Editing a minibinder against a Serratia nickase/helicase domain protein

The starting design is a helical, 64-residue minibinder that rests its second and third helices against a conjugal transfer nickase/helicase domain-containing protein from Serratia.

Target: MQEIAVTTEQPINVPAAEDNSGETFWQWLCVGFREGQIPVNQEGARAHMVSGFVFLCVPEIFHLYIKECGKARSDRNGIQKAFEKMGKHRVRKGQRFFIGHLYQEPAGCGPYKRINGYLVKANSLYGGSNVPKDSPFLLIP

Starting design: SRMERLIRAMEEIFRRLGASEDDFDNAVYEVERKGLRRAIRVMRELLSPEVRRELRRLAREFEN

Folding the sequences together gives this model.
Amino acid sequence: MQEIAVTTEQPINVPAAEDNSGETFWQWLCVGFREGQIPVNQEGARAHMVSGFVFLCVPEIFHLYIKECGKARSDRNGIQKAFEKMGKHRVRKGQRFFIGHLYQEPAGCGPYKRINGYLVKANSLYGGSNVPKDSPFLLIP
Amino acid sequence: SRMERLIRAMEEIFRRLGASEDDFDNAVYEVERKGLRRAIRVMRELLSPEVRRELRRLAREFEN
Repeated sequence: MQEIAVTTEQPINVPAAEDNSGETFWQWLCVGFREGQIPVNQEGARAHMVSGFVFLCVPEIFHLYIKECGKARSDRNGIQKAFEKMGKHRVRKGQRFFIGHLYQEPAGCGPYKRINGYLVKANSLYGGSNVPKDSPFLLIP
Repeated sequence: SRMERLIRAMEEIFRRLGASEDDFDNAVYEVERKGLRRAIRVMRELLSPEVRRELRRLAREFEN
């Protein structure tokens, strides 16, 4: 009995072809932070160290990934959703995002803007590598 | 499409009220994830009271 034709039709419950876009993004973050390819803690950085975490600026960090790795802009939401399914980010009281105050000048004074971001444990990104000092530009209020 | 009309209406609200493009980008993500009312709740601390009021009005217009 040949069952070849049975495999051409997908049941409604079969998962869509799962891409590894979240894992690919995660590995890009890990390599990028460990090798210094992703700027941190400086003016214009899209990631900042805060008390043992990395604050990943959203949507900015995904825009950087898309630009650097040749992804289509239309892929952004799928990548972000796949990343969230990996559970690397901190969730507090059901909230997936944290609000940061990003200052124009170091030392947390003067003008700032409110930004959205994920908190990820720095050790998860850096592994055994040295973790940078806290950013002089970002405060989580 | 209905989603496209919603997003265009949101963009006009954000533009008229001076909200940032990054906040609009995040709001679109949240709308596509679980709908406009949920997006308003998730982004409450990033959106001004004026933006939130206009988005709630828009949510009523797109519901029965």

All structures and outcomes here are computed, and none has been checked by experiment. Residues cited between 22 and 46 are the binder's, and those from 58 upward are the target's.

Helix 2 carries binder positions 22 to 33 across a largely polar surface, from the target's Pro59 and His63 to its Glu84 and Arg96. Helix 3 sets Val42 against the target's loop residue Phe97, and Leu46 against strand residues including Ile99.

1. Problem: Binder Glu30 forms a salt bridge with Arg96, and the backbone of Glu45 hydrogen-bonds to Arg114. What does E30P+E45K do? Solution: Predicted binding is greatly reduced, and the variant cannot be placed reliably. Proline may disrupt helix 2 as well as removing the bridge, though the lysine could share the blame.

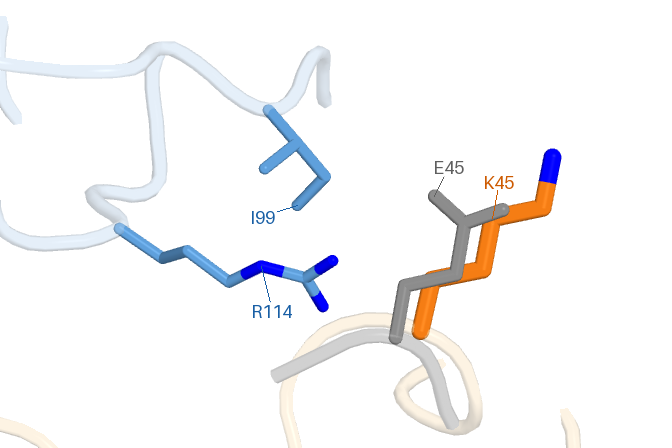
E45K overlaid on the earlier pose near Ile99 and Arg114, with the old side chain gray, the new one orange and target residues blue. These views use one predicted model apiece and draw its polar contacts as dashes; some don't hold up in repeat predictions, and the text doesn't count them.

2. Problem: Binder Glu32 hydrogen-bonds to Asn77, while Arg33 pairs with Glu84 and lies against the like-charged Arg96. How does E32S+R33S fare? Solution: It is expected to hurt. Both serines only graze the target, and binder Arg38 now sits near Arg96. Serine is probably too short to reach the former partners.

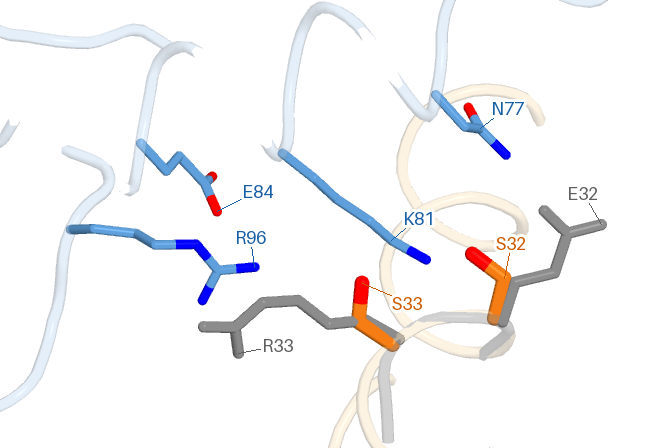
E32S+R33S beside target Asn77, Lys81, Glu84 and Arg96.

3. Problem: Binder Asp22 touches Pro59 near Glu60, Asp25 engages Pro59, His63 and Arg76, and Asn26 hydrogen-bonds to the Val58 backbone. What follows from D22N+D25P+N26D? Solution: The calculation strongly disfavors it and finds no dependable arrangement. Proline plausibly distorts the helix, and Asp26 lacks asparagine's hydrogen-bond donor, but the effects cannot be separated.

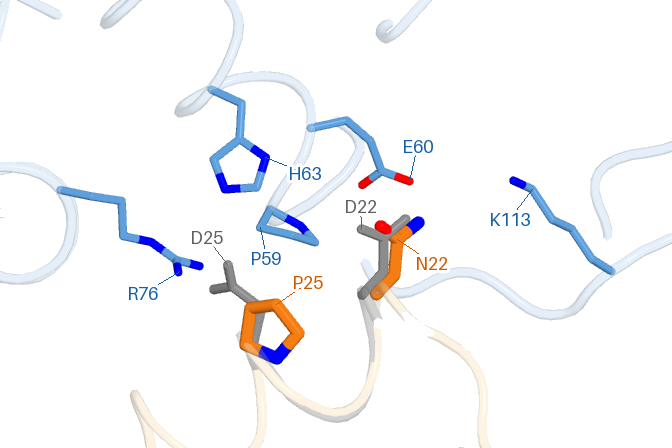
D22N+D25P overlaid on the earlier pose near target Pro59, Glu60, His63 and Arg76.

4. Problem: Binder Asn26 sits on Val58, and Tyr29 lies along Asn77, Gln80 and Glu84, hydrogen-bonding to the last. What about N26E+Y29F? Solution: The pair is predicted to be very harmful, leaving the binder's position uncertain. Each edit removes a hydrogen-bond donor, and either loss might matter.

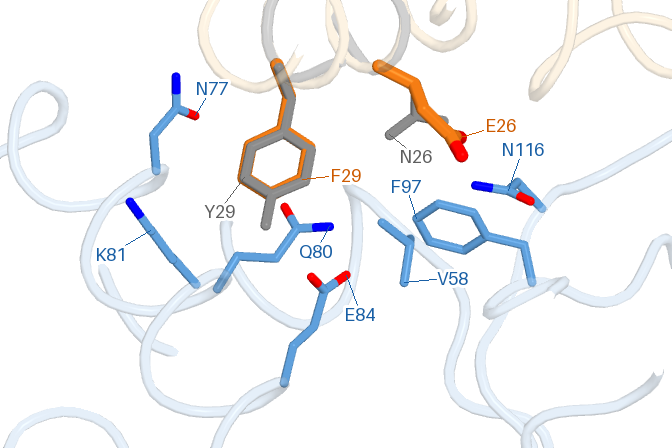
N26E+Y29F overlaid on the earlier pose near target Val58, Gln80, Glu84 and Asn116.

5. Problem: Binder Asp22 lies near the acidic Glu60, Asp25 bridges to Arg76, and Glu45 bonds to Arg114 through its backbone. How does D22Q+D25E+E45Y compare? Solution: Predicted binding is improved, making this the best design so far. Gln22 and Glu25 touch Pro59, and Glu25 keeps the His63 bond. Tyr45 merely brushes Ile99 and Arg114, while Tyr29 gains a bond to the Lys81 backbone. Relief of repulsion from Glu60 may contribute.

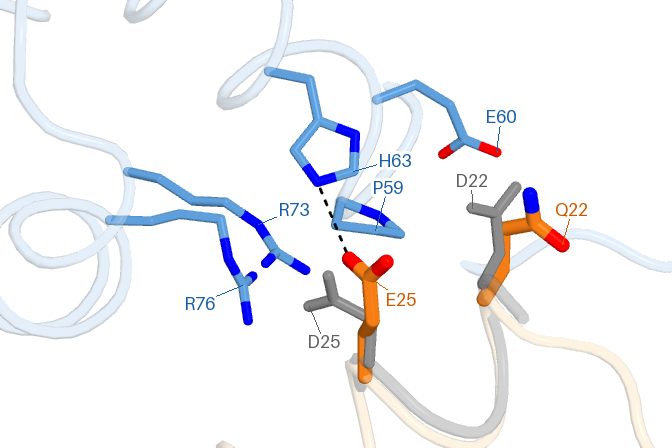
D22Q+D25E beside target Pro59, Glu60, His63, Arg73 and Arg76.

6. Problem: Binder Glu25 now rests on Pro59 and hydrogen-bonds to His63. What does the reversion E25D do? Solution: It is expected to hurt badly, with no trustworthy placement. Since aspartate made both contacts in the starting design, shorter reach alone is a poor explanation, and the surrounding residues probably matter.

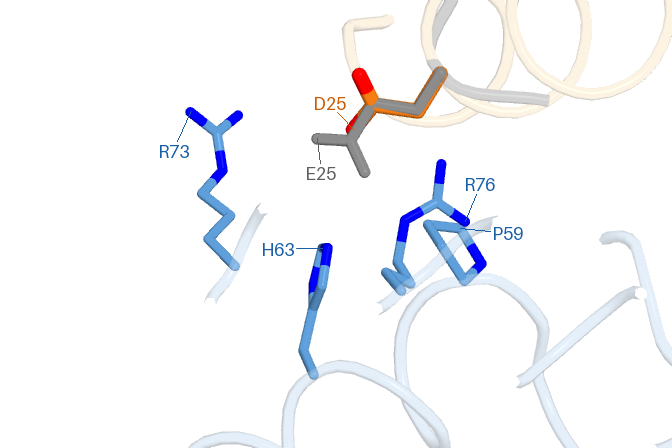
E25D overlaid on the earlier pose near target Pro59, His63, Arg73 and Arg76.

7. Problem: Binder Gln22 leans on Pro59. What happens with Q22N, one methylene shorter? Solution: The calculation favors it, and the edit is kept. Asn22 retains Pro59 and hydrogen-bonds to Glu60, while Arg76 gains a salt bridge with Glu25 and a hydrogen bond with Asn26. The shorter amide seems better placed to donate to the target's carboxylate.

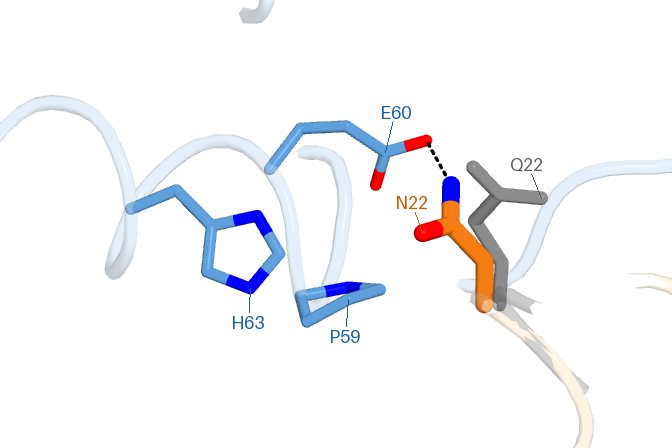
Q22N beside target Pro59, Glu60 and His63.

8. Problem: Binder Glu25 contacts Pro59 and His63 and bridges to Arg73 and Arg76, whereas Met43 has no lasting target contact. How does E25D+M43F fare? Solution: It is predicted to be helpful, and both edits carry forward. Phe43 packs against Phe97, and Asp25 holds Pro59, His63 and Arg76. Asn26 trades its Arg76 bond for one to Asn116, and the Tyr45 backbone bonds to Arg114. The aromatic contact, or having Asn22 nearby, may explain the contrast with variant 6.

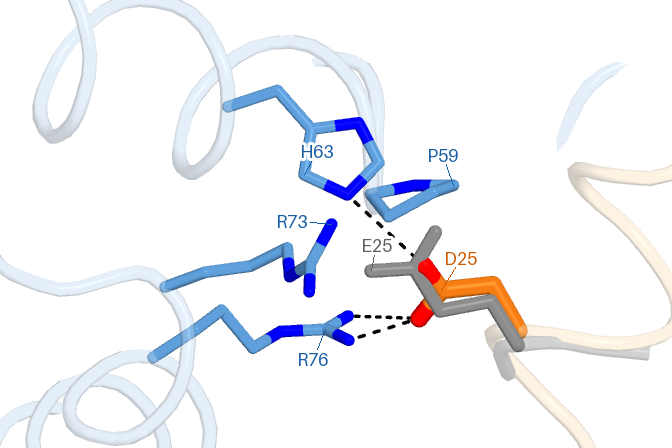
E25D beside target Pro59, His63, Arg73 and Arg76.

9. Problem: Binder Asp25 meets Pro59, His63 and Arg76, and Leu46 nestles against Ile99 and Asn116. What does D25S+L46H do? Solution: Predicted binding is sharply reduced. Ser25 makes only a hydrogen bond to Arg76, and His46 keeps Asn116 but loses Ile99. The missing salt bridge and weaker nonpolar packing are both plausible causes.

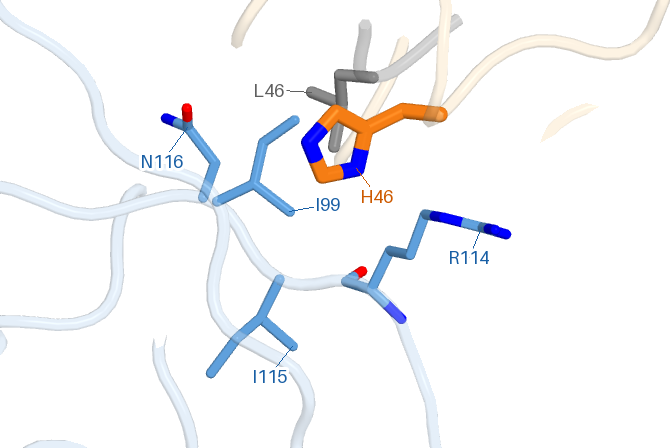
L46H beside target Ile99, Arg114, Ile115 and Asn116.

10. Problem: With binder Glu30 paired to Arg96 and Leu46 on Ile99 and Asn116, what comes of E30K+L46I? Solution: It is heavily disfavored by the calculation, and no clear binding mode emerges. Lysine would face a positive residue, and branching close to the backbone may make isoleucine fit poorly. Neither edit is tested alone.

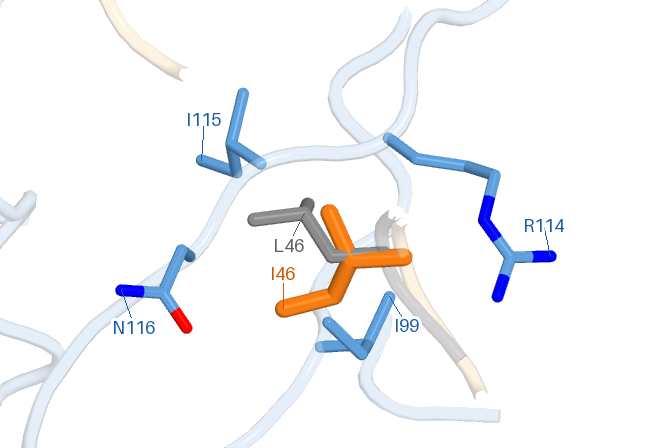
L46I overlaid on the earlier pose near target Ile99, Arg114, Ile115 and Asn116.

11. Problem: Binder Arg44 only skims Gln95. What is the effect of R44N? Solution: It is predicted to be harmful. Asn44 has no steady partner, and the bond from Tyr45 to Arg114 disappears, although Leu46 now touches that arginine. The cost may be indirect, since asparagine supports helices less well than arginine.

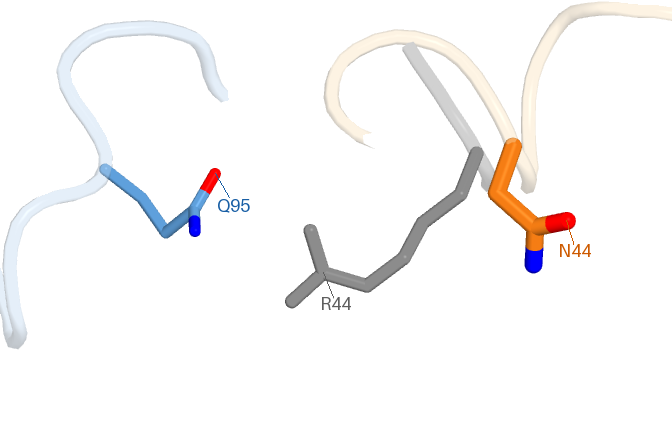
R44N beside target Gln95.

12. Problem: Binder Tyr29 covers Asn77, Gln80, Lys81 and Glu84, hydrogen-bonding to Glu84 and the Lys81 backbone. How does Y29L compare? Solution: It is expected to hurt severely, and the binder has no convincing position. Leucine offers neither the flat ring nor the hydroxyl, which suggests that this target helix needs more than a nonpolar partner.

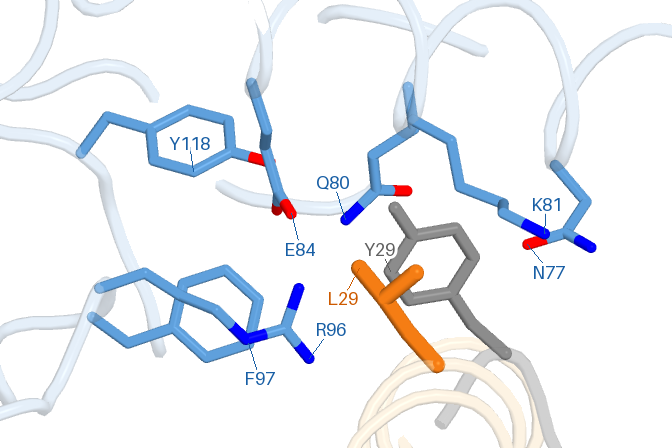
Y29L beside target Asn77, Gln80, Lys81 and Glu84.

13. Problem: Binder Glu30 pairs with Arg96, Glu32 bonds to Asn77, and the Tyr45 backbone bonds to Arg114. What about E30R+E32D+Y45F? Solution: Predicted binding is much reduced, with no reliable complex to inspect. Charge reversal opposite Arg96 is a likely factor, though the shorter Asp32 or the edit at 45 could contribute.

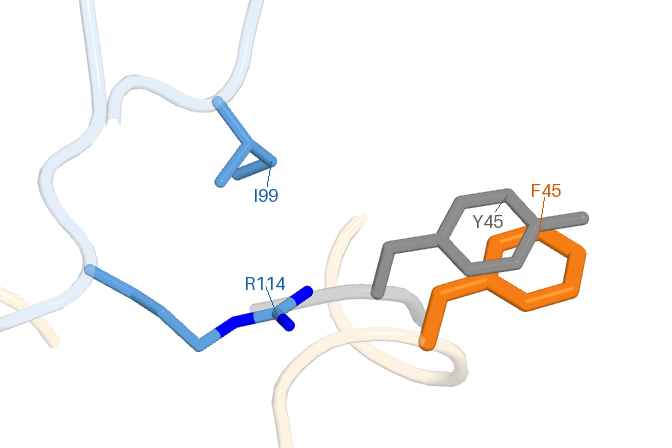
Y45F overlaid on the earlier pose near target Ile99 and Arg114.

14. Problem: Binder Asp25 touches Pro59, bonds to His63 and bridges to Arg76. What does D25G do? Solution: The calculation strongly disfavors it and leaves the docking unresolved. Glycine has no side chain for these contacts and probably loosens helix 2 as well.

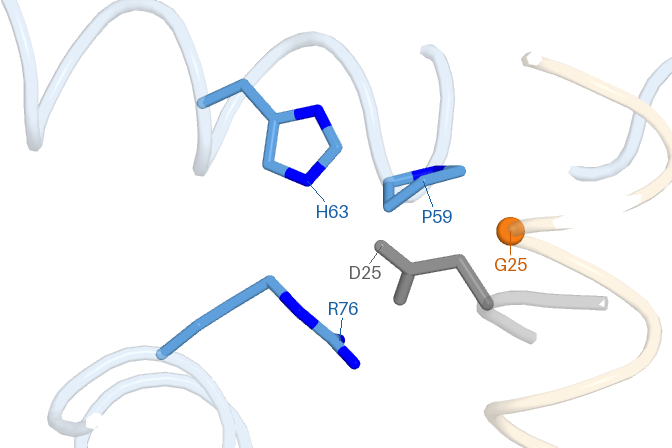
D25G beside target Pro59, His63 and Arg76.

15. Problem: Binder Asn22 lies against Pro59 and Glu60, hydrogen-bonding to the latter. How does N22D fare? Solution: It is expected to hurt. Asp22 keeps the packing but replaces the hydrogen bond with a like-charge pairing. The bridge from Asp25 to Arg76 and the contact of Val42 with Phae97 also go. As the two side chains are similar in shape, charge is the likely cause.

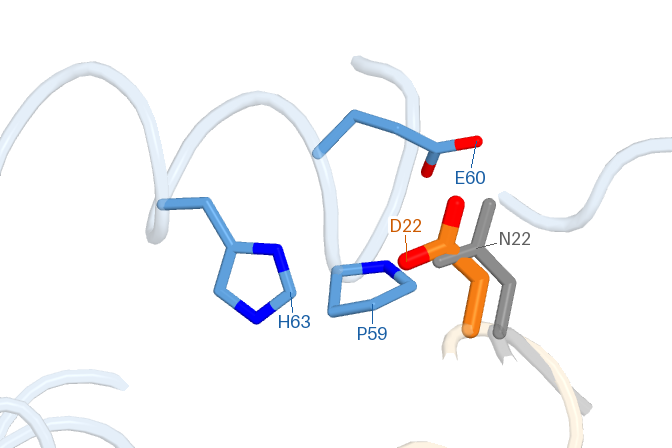
N22D beside target Pro59, Glu60 and His63.

16. Problem: Binder Asn22 bonds to Glu60, while Tyr29 and Arg33 both engage Glu84. What follows from N22Y+Y29E+R33Y? Solution: It is predicted to be very harmful, and its placement is doubtful. Glu84 would lose a positive partner and face an acid, and tyrosine may be too bulky at 22.

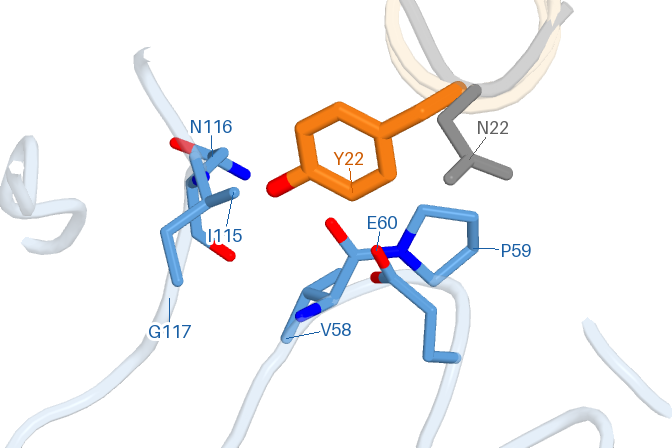
N22Y overlaid on the earlier pose near target Val58, Pro59, Glu60 and Asn116.

17. Problem: Binder Tyr29 and Arg33 hold Glu84, and Phe43 rests on Phe97. What does Y29H+R33L+F43V do? Solution: Predicted binding is greatly reduced, with no settled arrangement. Smaller side chains at 29 and 43 and a neutral one at 33 could each weaken the interface.

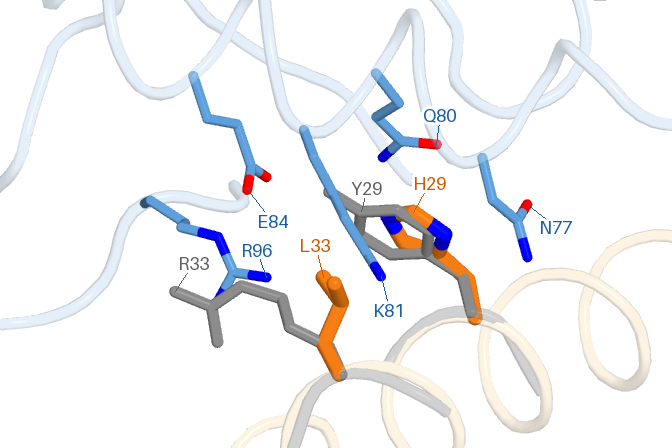
Y29H+R33L overlaid on the earlier pose near target Asn77, Gln80, Lys81, Glu84 and Arg96.

The best design overall is variant 8, which differs from the start by D22N+M43F+E45Y. Its predicted binding is far better than the starting design's, and its interface is modelled with confidence.

Final design: SRMERLIRAMEEIFRRLGASENDFDNAVYEVERKGLRRAIRVFRYLLSPEVRRELRRLAREFEN

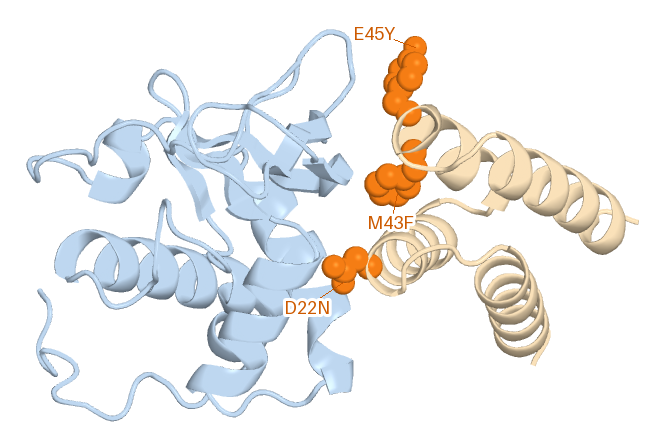
The final complex, with the target pale blue, the binder pale orange and side chains that differ from the start as orange spheres.

Against this target, the predictions favor a helix with closely matched polar groups. Single edits support a small neutral amide at 22 facing Glu60, an acid at 25 for His63 and Arg76, and tyrosine at 29 along the helix bearing Glu84. Whether aspartate or glutamate suits position 25 appears to depend on the rest of the binder.

Combined edits suggest, less firmly, keeping Asn26 for Val58 and Asn116, Glu30 for Arg96, Glu32 for Asn77 and Arg33 for Glu84. On helix 3, the favored design offers nonpolar packing, with Val42 and Phe43 on Phe97 and Leu46 on Ile99. The predictions argue against an acid at 22, a positive charge at 30, proline or glycine within helix 2, serine in place of the charged contacts, and asparagine at 44, even though that position hardly meets the target.